# Designing a nanobody against Desulfoluna MobB

This site on MobB, a molybdopterin guanine dinucleotide biosynthesis accessory protein from Desulfoluna, poses a problem of mixed chemistry. Hydrophobic side chains lie among charged groups and backbone atoms at the end of a helix and in nearby loops, so a binder must cover nonpolar surface without stranding polar groups.

Target sequence: MTVTLSIVGTSGSGKTTLITRIIPLLQQKGYRVGVIKHTAHGFSMDHEGKDSWKHQQAGADAVMVASETAYALVKKVTPVRLEELEGQMKDLDLIITEGYKGSARPKIEVHRTETGKAPLKGLTKLVARITDAPQADGLPSLDPDDPQGVADFIATTFLE

Starting nanobody: EVQLVESGGGLVQAGGFLRLSCELRGSILGEKKMAWFRQAPGKEREFVAGMQFDTEYAEFVKGRFTISRDNAKSTVYLQMSSLKPEDTAIYFCARIKARASTYSVENAKYWGRGTQVTVSS

Predicted starting complex, target first:
Amino acid sequence: MTVTLSIVGTSGSGKTTLITRIIPLLQQKGYRVGVIKHTAHGFSMDHEGKDSWKHQQAGADAVMVASETAYALVKKVTPVRLEELEGQMKDLDLIITEGYKGSARPKIEVHRTETGKAPLKGLTKLVARITDAPQADGLPSLDPDDPQGVADFIATTFLE
Amino acid sequence: EVQLVESGGGLVQAGGFLRLSCELRGSILGEKKMAWFRQAPGKEREFVAGMQFDTEYAEFVKGRFTISRDNAKSTVYLQMSSLKPEDTAIYFCARIKARASTYSVENAKYWGRGTQVTVSS
Repeated sequence: MTVTLSIVGTSGSGKTTLITRIIPLLQQKGYRVGVIKHTAHGFSMDHEGKDSWKHQQAGADAVMVASETAYALVKKVTPVRLEELEGQMKDLDLIITEGYKGSARPKIEVHRTETGKAPLKGLTKLVARITDAPQADGLPSLDPDDPQGVADFIATTFLE
Repeated sequence: EVQLVESGGGLVQAGGFLRLSCELRGSILGEKKMAWFRQAPGKEREFVAGMQFDTEYAEFVKGRFTISRDNAKSTVYLQMSSLKPEDTAIYFCARIKARASTYSVENAKYWGRGTQVTVSS
């Protein structure tokens, strides 16, 4: 069964850097990993001038590009629901969401004192923090500079 | 070597209470998925209570039992109240595979030796 885990934190806390470092470590353990990134603004995964970009600019409701081994789909959906996105990745072992702090999924918060921002408040199902400033709230604290330790924790808690 | 060690069983009168303990040795308890099962003589081992981030209880528990954990002591508890003779069984602690969607015998990674609970009329 595929597990979804949310990595949350304020802008500049290092979420993307951490996720890119732990993916290969989880793959070395034999897990297939997907990522869903939440963005509050529009996005583009395509370069101006490509055929697929031109199809999108012409107003296509969906554009798919495929090769023998991979595909990409850009599809207009309103609203975009996390459950539907997860459904596209049911063949994986782990889905990491970057963001989605308001969802019901288990969460790990990334926090760094250098941002000058306090840890997020009101999180449900907060399992651990990845932080240089451990909090006195009984949750496990993981070292942001030890991605192997983070990957080990994720595997033990969610995958083994 | 990872080991689950149950304690706290014993003989108790109907309507009484017990607290079972399950200590995880050789590993950190953390947020591992853990469960209690029981097996009465001549019957199959059946799920009682489980937890990871949420708790789940077998229907026959009906609010009489509570599962909890204390990470400082690497221990999972089963607080049992309003005990009935039908609760007489060996109670087993188990570590459950993290990706299991159900609490079943097949999804257990490790088992304890069990602790006997006997409820007399």

Numbering is sequential along each chain rather than by an antibody scheme. All structures and outcomes come from computer prediction, and none has been checked by experiment. Every substitution is in the nanobody, and each trial is compared with the parent, the best design so far.

1. Q: What does Gln52Asn do in CDR2? A: Predicted affinity rises, and this design becomes the parent. Gln52 hydrogen-bonds to the backbone of target Thr157, whereas the shorter Asn has no lasting contact. Elsewhere, binder Ile28 settles against target Pro140 and Phe153 and binder Lys32 bonds to target Thr156, while the salt bridge from binder Asp54 to target Lys125 is among the losses. The benefit probably comes from this rearrangement.

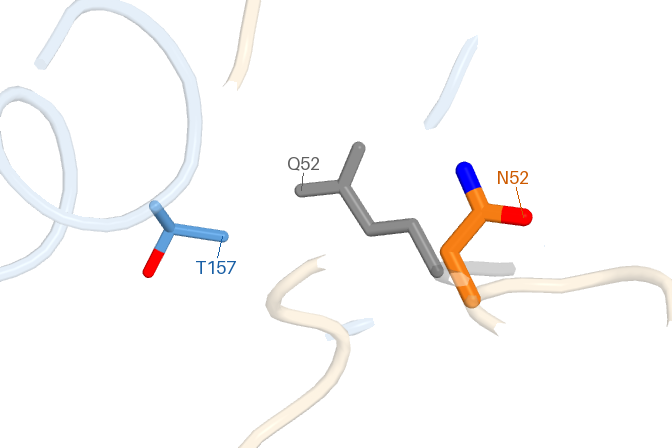
Gln52Asn beside target Thr157, with the old side chain gray, the new one orange and target residues blue. These views use one predicted model apiece and draw its polar contacts as dashes; only those that persist from model to model count as bonds in the text.

2. Q: How does Lys109Tyr in CDR3 fare? A: It is predicted to bind far worse. Lys109 lies against target Glu160, and with Tyr the model finds no reliable binding arrangement. A rigid aromatic ring may fit poorly beside this acidic residue.

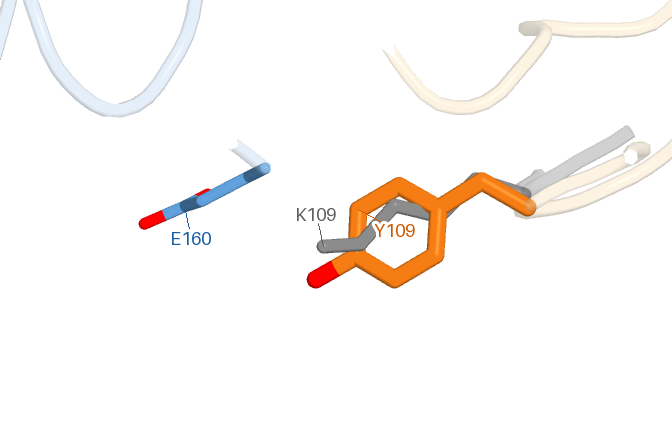
Lys109Tyr with target Glu160.

3. Q: What follows from Lys32Leu in CDR1 with Glu106Ser and Lys109Leu in CDR3? A: The modelled interface improves, and all three are carried forward. Lys32 touches and hydrogen-bonds to target Thr156 and Thr157, while Leu keeps only nonpolar contact with Thr156. Position 106 has no regular partner before or after, and Leu109 only grazes target Glu160. Neither lysine appears essential, but no single substitution can be credited.

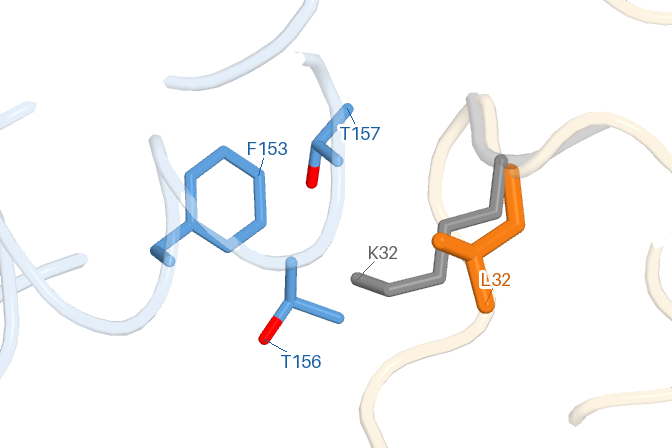
Lys32Leu with target Phe153, Thr156 and Thr157.

4. Q: What about Ser27Asn in CDR1 with Lys97Arg and Ala98Leu in CDR3? A: Predicted affinity falls sharply. In the parent, Ser27 has no stable contact, Lys97 brushes target Glu160, and Ala98 rests on target Phe158 while bonding backbone to backbone with Glu160. The variant cannot be placed with confidence, and the cause could be any of the three.

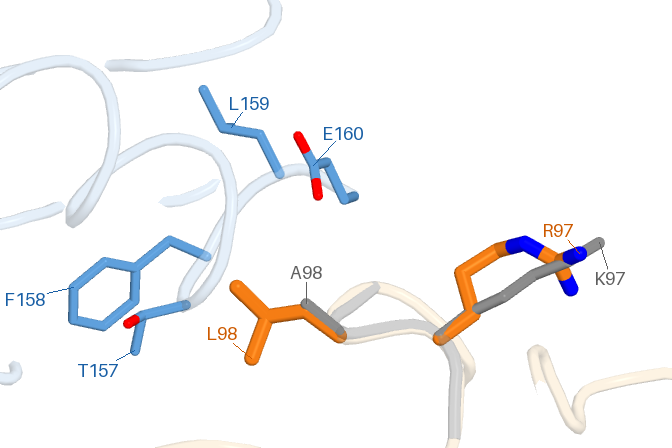
Ala98Leu and Lys97Arg laid onto the parent's pose, with target Thr157, Phe158, Leu159 and Glu160.

5. Q: What is the effect of Phe53Lys in CDR2? A: It is predicted to destabilize the complex severely. Phe53 lies across target Pro106, Lys125 and Val127, and the Lys variant has no dependable modelled position. Removing a nonpolar ring and bringing a positive charge near Lys125 plausibly both hurt.

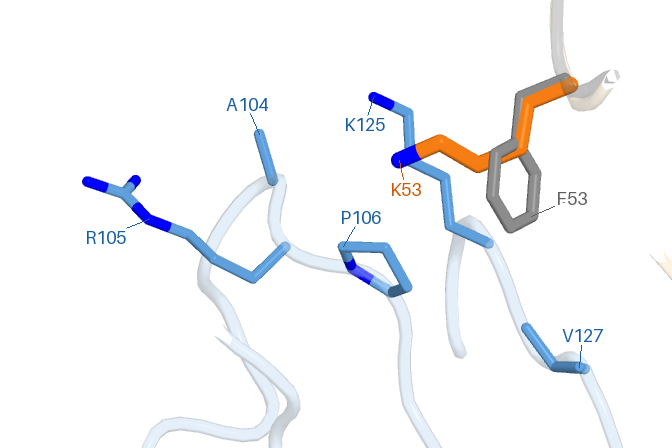
Phe53Lys laid onto the parent's pose, with target Pro106, Lys125 and Val127.

6. Q: How do Ile28Phe and Leu32Pro in CDR1 combine with Arg99Lys in CDR3? A: The design is predicted to bind much worse. Ile28's contacts with target Pro140 and Phe153 disappear, and Phe28 only skims target Thr156, which Pro32 still touches. Lys99 keeps the salt bridge to target Asp93 but lacks Arg's hydrogen bond to the backbone of target Leu159. Binder Glu31 also leaves target Val127, so the losses are too scattered to assign.

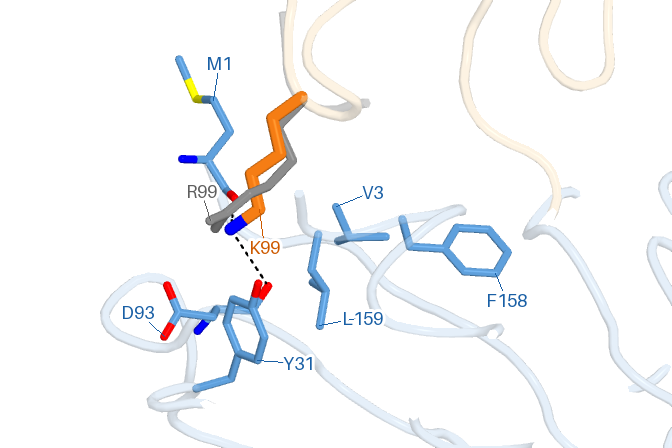
Arg99Lys with target Met1, Val3, Asp93 and Leu159.

7. Q: What happens with Ile28Asp in CDR1? A: The modelled interface deteriorates greatly. Ile28 covers target Pro140 and Phe153, while Asp holds no contact. A short, charged side chain presumably prefers water to this hydrophobic patch. Salt bridges gained elsewhere, to target Lys125 and Glu160, do not compensate.

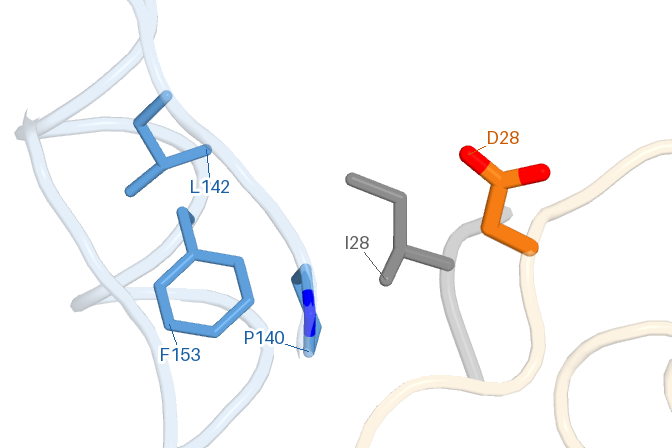
Ile28Asp with target Pro140, Leu142 and Phe153.

8. Q: How does Gly30Ile in CDR1 fare? A: It is predicted to weaken binding greatly. Gly30 hardly meets target Pro140, whereas Ile30 reaches both Pro140 and Phe153. However, binder Ile28 loses those same partners, and binder Leu32 leaves target Thr156. The new side chain seems to displace an existing anchor, perhaps by reshaping the loop.

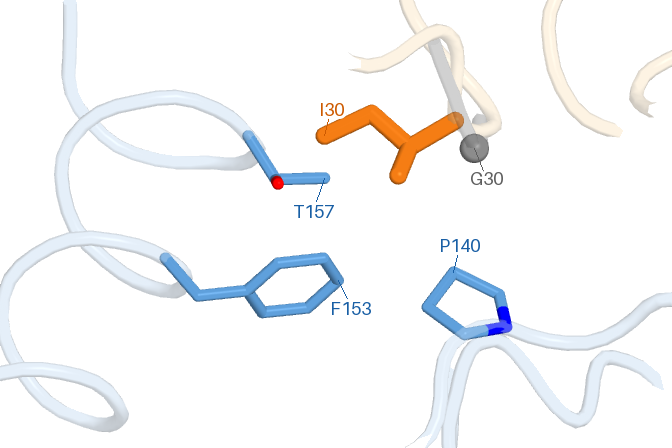
Gly30Ile with target Pro140, Phe153 and Thr157.

9. Q: What does Leu109Phe do in CDR3? A: Predicted affinity falls. Both residues make only glancing contact with target Glu160, and binder Arg95 even gains a salt bridge to it, so the contacts do not explain the result. Taken with Tyr, it suggests that position 109 disfavors aromatic rings.

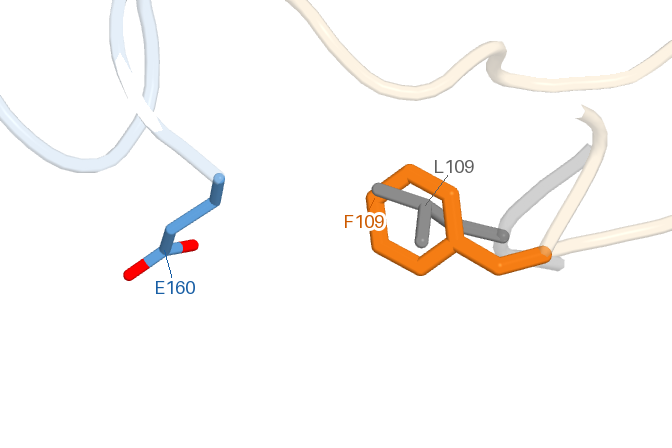
Leu109Phe with target Glu160.

10. Q: What follows from Arg95Pro in CDR3? A: It is predicted to bind far worse. Arg95 hydrogen-bonds to the backbone of target Thr156, and the Pro variant yields no trustworthy complex. Proline cannot donate that bond and may also distort the base of the loop.

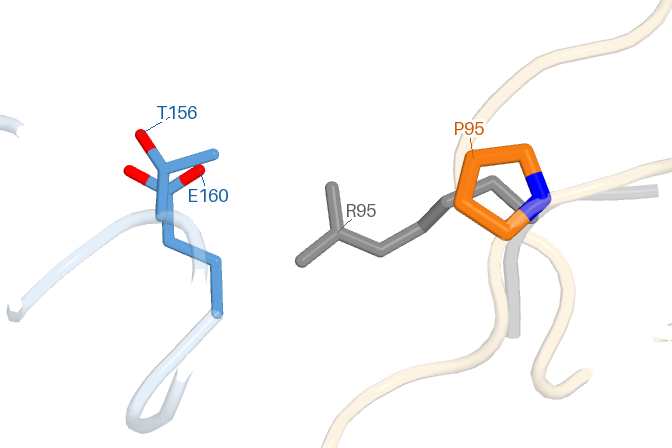
Arg95Pro with target Thr156 and Glu160.

11. Q: What is the effect of Leu32Tyr in CDR1? A: The substitution is predicted to destabilize the complex badly. Leu32 sits against target Thr156, while the Tyr variant's placement is uncertain. Since the long, flexible Lys also fits here, the ring's width and rigidity are a likely problem.

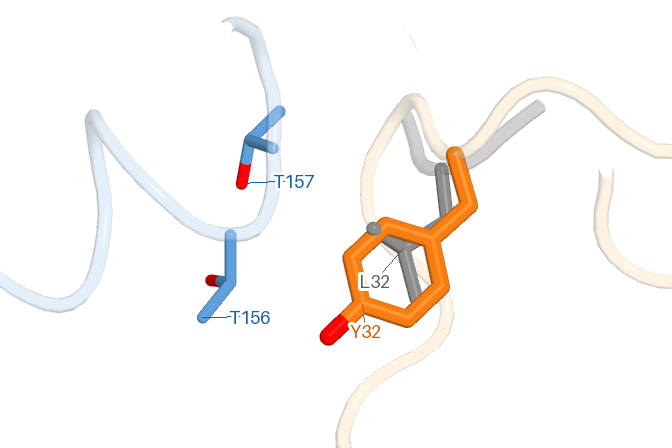
Leu32Tyr with target Thr156 and Thr157.

12. Q: What about Ala98Phe in CDR3? A: Predicted affinity is essentially unchanged, and the parent stays. Phe keeps the contact with target Phe158 and adds target Val3, but loses the backbone hydrogen bond to target Glu160. Gain and loss may cancel. Bulk is tolerated here, so the size of Leu98 alone is unlikely to explain trial 4.

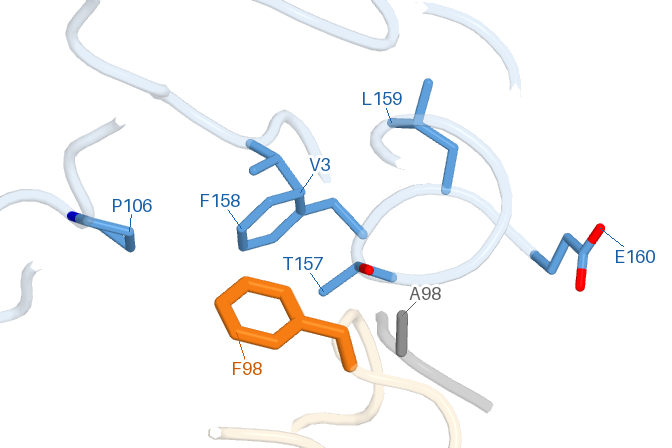
Ala98Phe with target Val3, Phe158 and Glu160.

13. Q: How do Ser27Asp and Glu31Leu in CDR1 combine with Arg95Ser in CDR3? A: The modelled interface deteriorates markedly. Position 27 remains unengaged, Leu31 trades Glu's contact with target Val127 for a faint one with target Thr156, and Ser95 loses Arg's bond to the Thr156 backbone. The nanobody shifts, with its Leu29 replacing Ile28 on target Pro140 and Phe153. The individual effects cannot be separated.

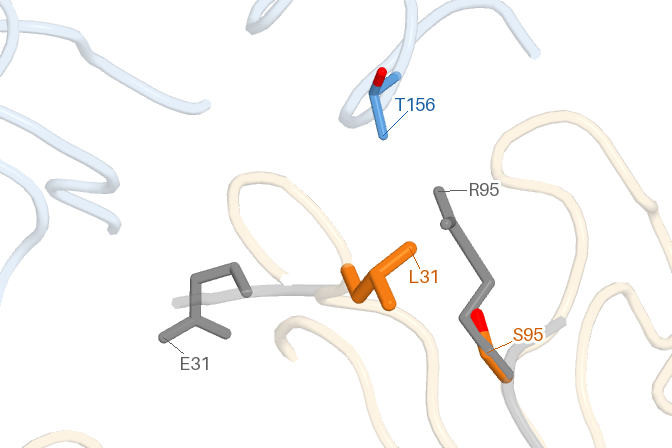
Glu31Leu and Arg95Ser near target Thr156, with the old binder laid onto the new pose.

14. Q: What does Glu31Lys do in CDR1? A: Predicted affinity falls steeply. Both side chains touch target Val127, and the only loss is binder Arg99's contact with target Met1, so the contacts explain little. The charge reversal may be unfavorable in a region that includes target Lys125.

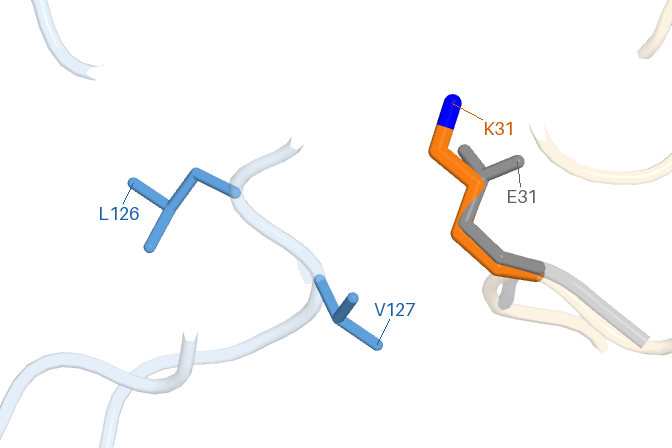
Glu31Lys with target Leu126 and Val127.

15. Q: How does Arg99Ser in CDR3 fare? A: It is predicted to weaken binding drastically. On the target, Arg99 forms a salt bridge with Asp93, hydrogen-bonds to the backbones of Met1 and Leu159, and lies against Met1, Val3 and Leu159. With Ser, no convincing complex emerges, probably because it has neither the reach nor the charge for this network.

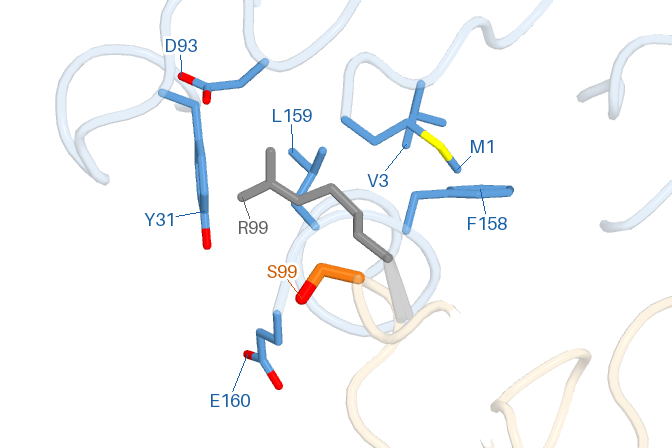
Arg99Ser with target Met1, Val3, Asp93 and Leu159.

16. Q: What follows from Ser27Asp and Ile28Met in CDR1 with Phe53Tyr in CDR2? A: The design is predicted to bind worse. Position 27 still has no partner, and Met28 gives up Ile's hold on target Pro140 and Phe153. Tyr53 keeps Phe's contacts and adds target Phe158. The loss at 28 may outweigh that gain, though this trial cannot isolate it.

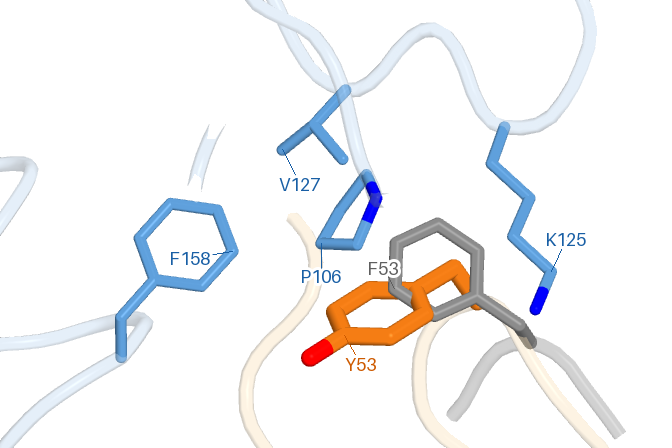
Phe53Tyr with target Pro106, Lys125, Val127 and Phe158.

17. Q: What is the effect of Leu32Gln in CDR1? A: It is predicted to strengthen binding, and Gln32 enters the parent. Both residues rest against target Thr156, so the contacts leave the gain unexplained. A flexible, uncharged amide may suit the polar threonine surface better than Leu does.

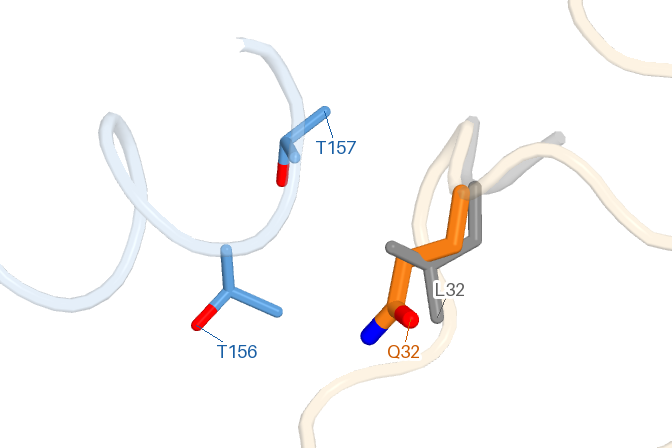
Leu32Gln with target Thr156 and Thr157.

18. Q: What happens with Ile28Met in CDR1? A: Predicted affinity falls. Met retains target Pro140 and Phe153 and adds target Leu142, while binder Phe53 gains target Phe158. These extra contacts do not account for the decline. The branched, less flexible Ile may simply fit at a lower entropic cost.

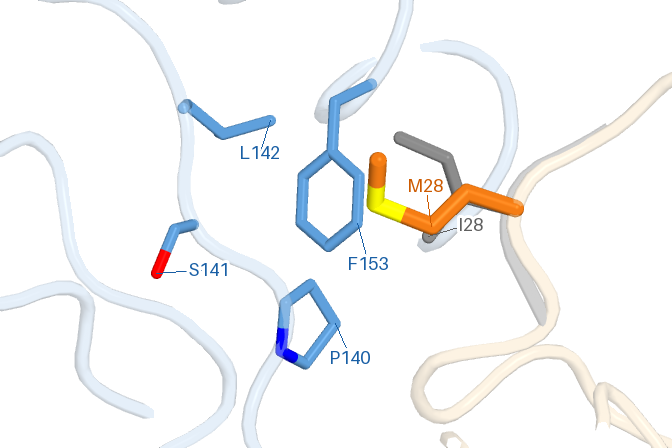
Ile28Met with target Pro140, Leu142 and Phe153.

The best design comes from trial 17 and carries Lys32Gln, Gln52Asn, Glu106Ser and Lys109Leu relative to the start. It is predicted to bind far better than the starting nanobody, with a confidently modelled interface.

Final nanobody: EVQLVESGGGLVQAGGFLRLSCELRGSILGEQKMAWFRQAPGKEREFVAGMNFDTEYAEFVKGRFTISRDNAKSTVYLQMSSLKPEDTAIYFCARIKARASTYSVSNALYWGRGTQVTVSS

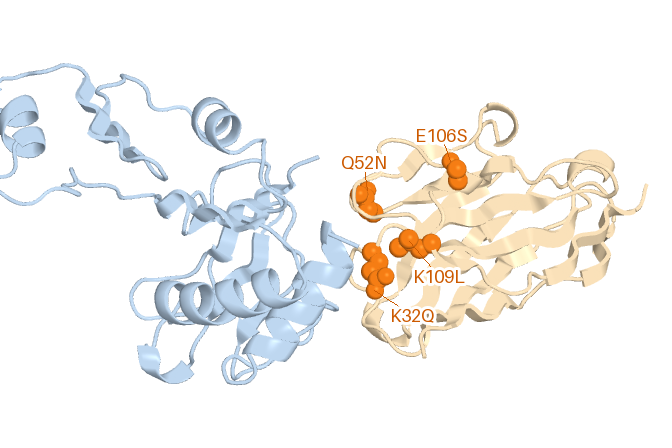
The final complex, with the target pale blue, the binder pale orange and side chains that differ from the start as orange spheres.

Against this target, the predictions favor hydrophobic anchors combined with long, positively charged hydrogen-bond donors. The anchors are a branched aliphatic Ile28 on target Pro140 and Phe153, and an aromatic Phe53 on target Pro106, Lys125 and Val127. The donors are Arg95, reaching the target backbone at Thr156 and Glu160, and Arg99, pairing with target Asp93 and bonding to the Met1 and Leu159 backbones.

Around these, the predictions favor an acidic Glu31 by target Val127, a neutral, polar Gln32 by target Thr156, and Asn over Gln at 52. Ala suffices at 98, against target Phe158. They disfavor charge at 28, Lys at 31 or 53, bulk at 30, aromatic rings at 32 or 109, and removal of either arginine. Extra contacts alone are a poor guide to predicted affinity, especially when they displace an existing anchor.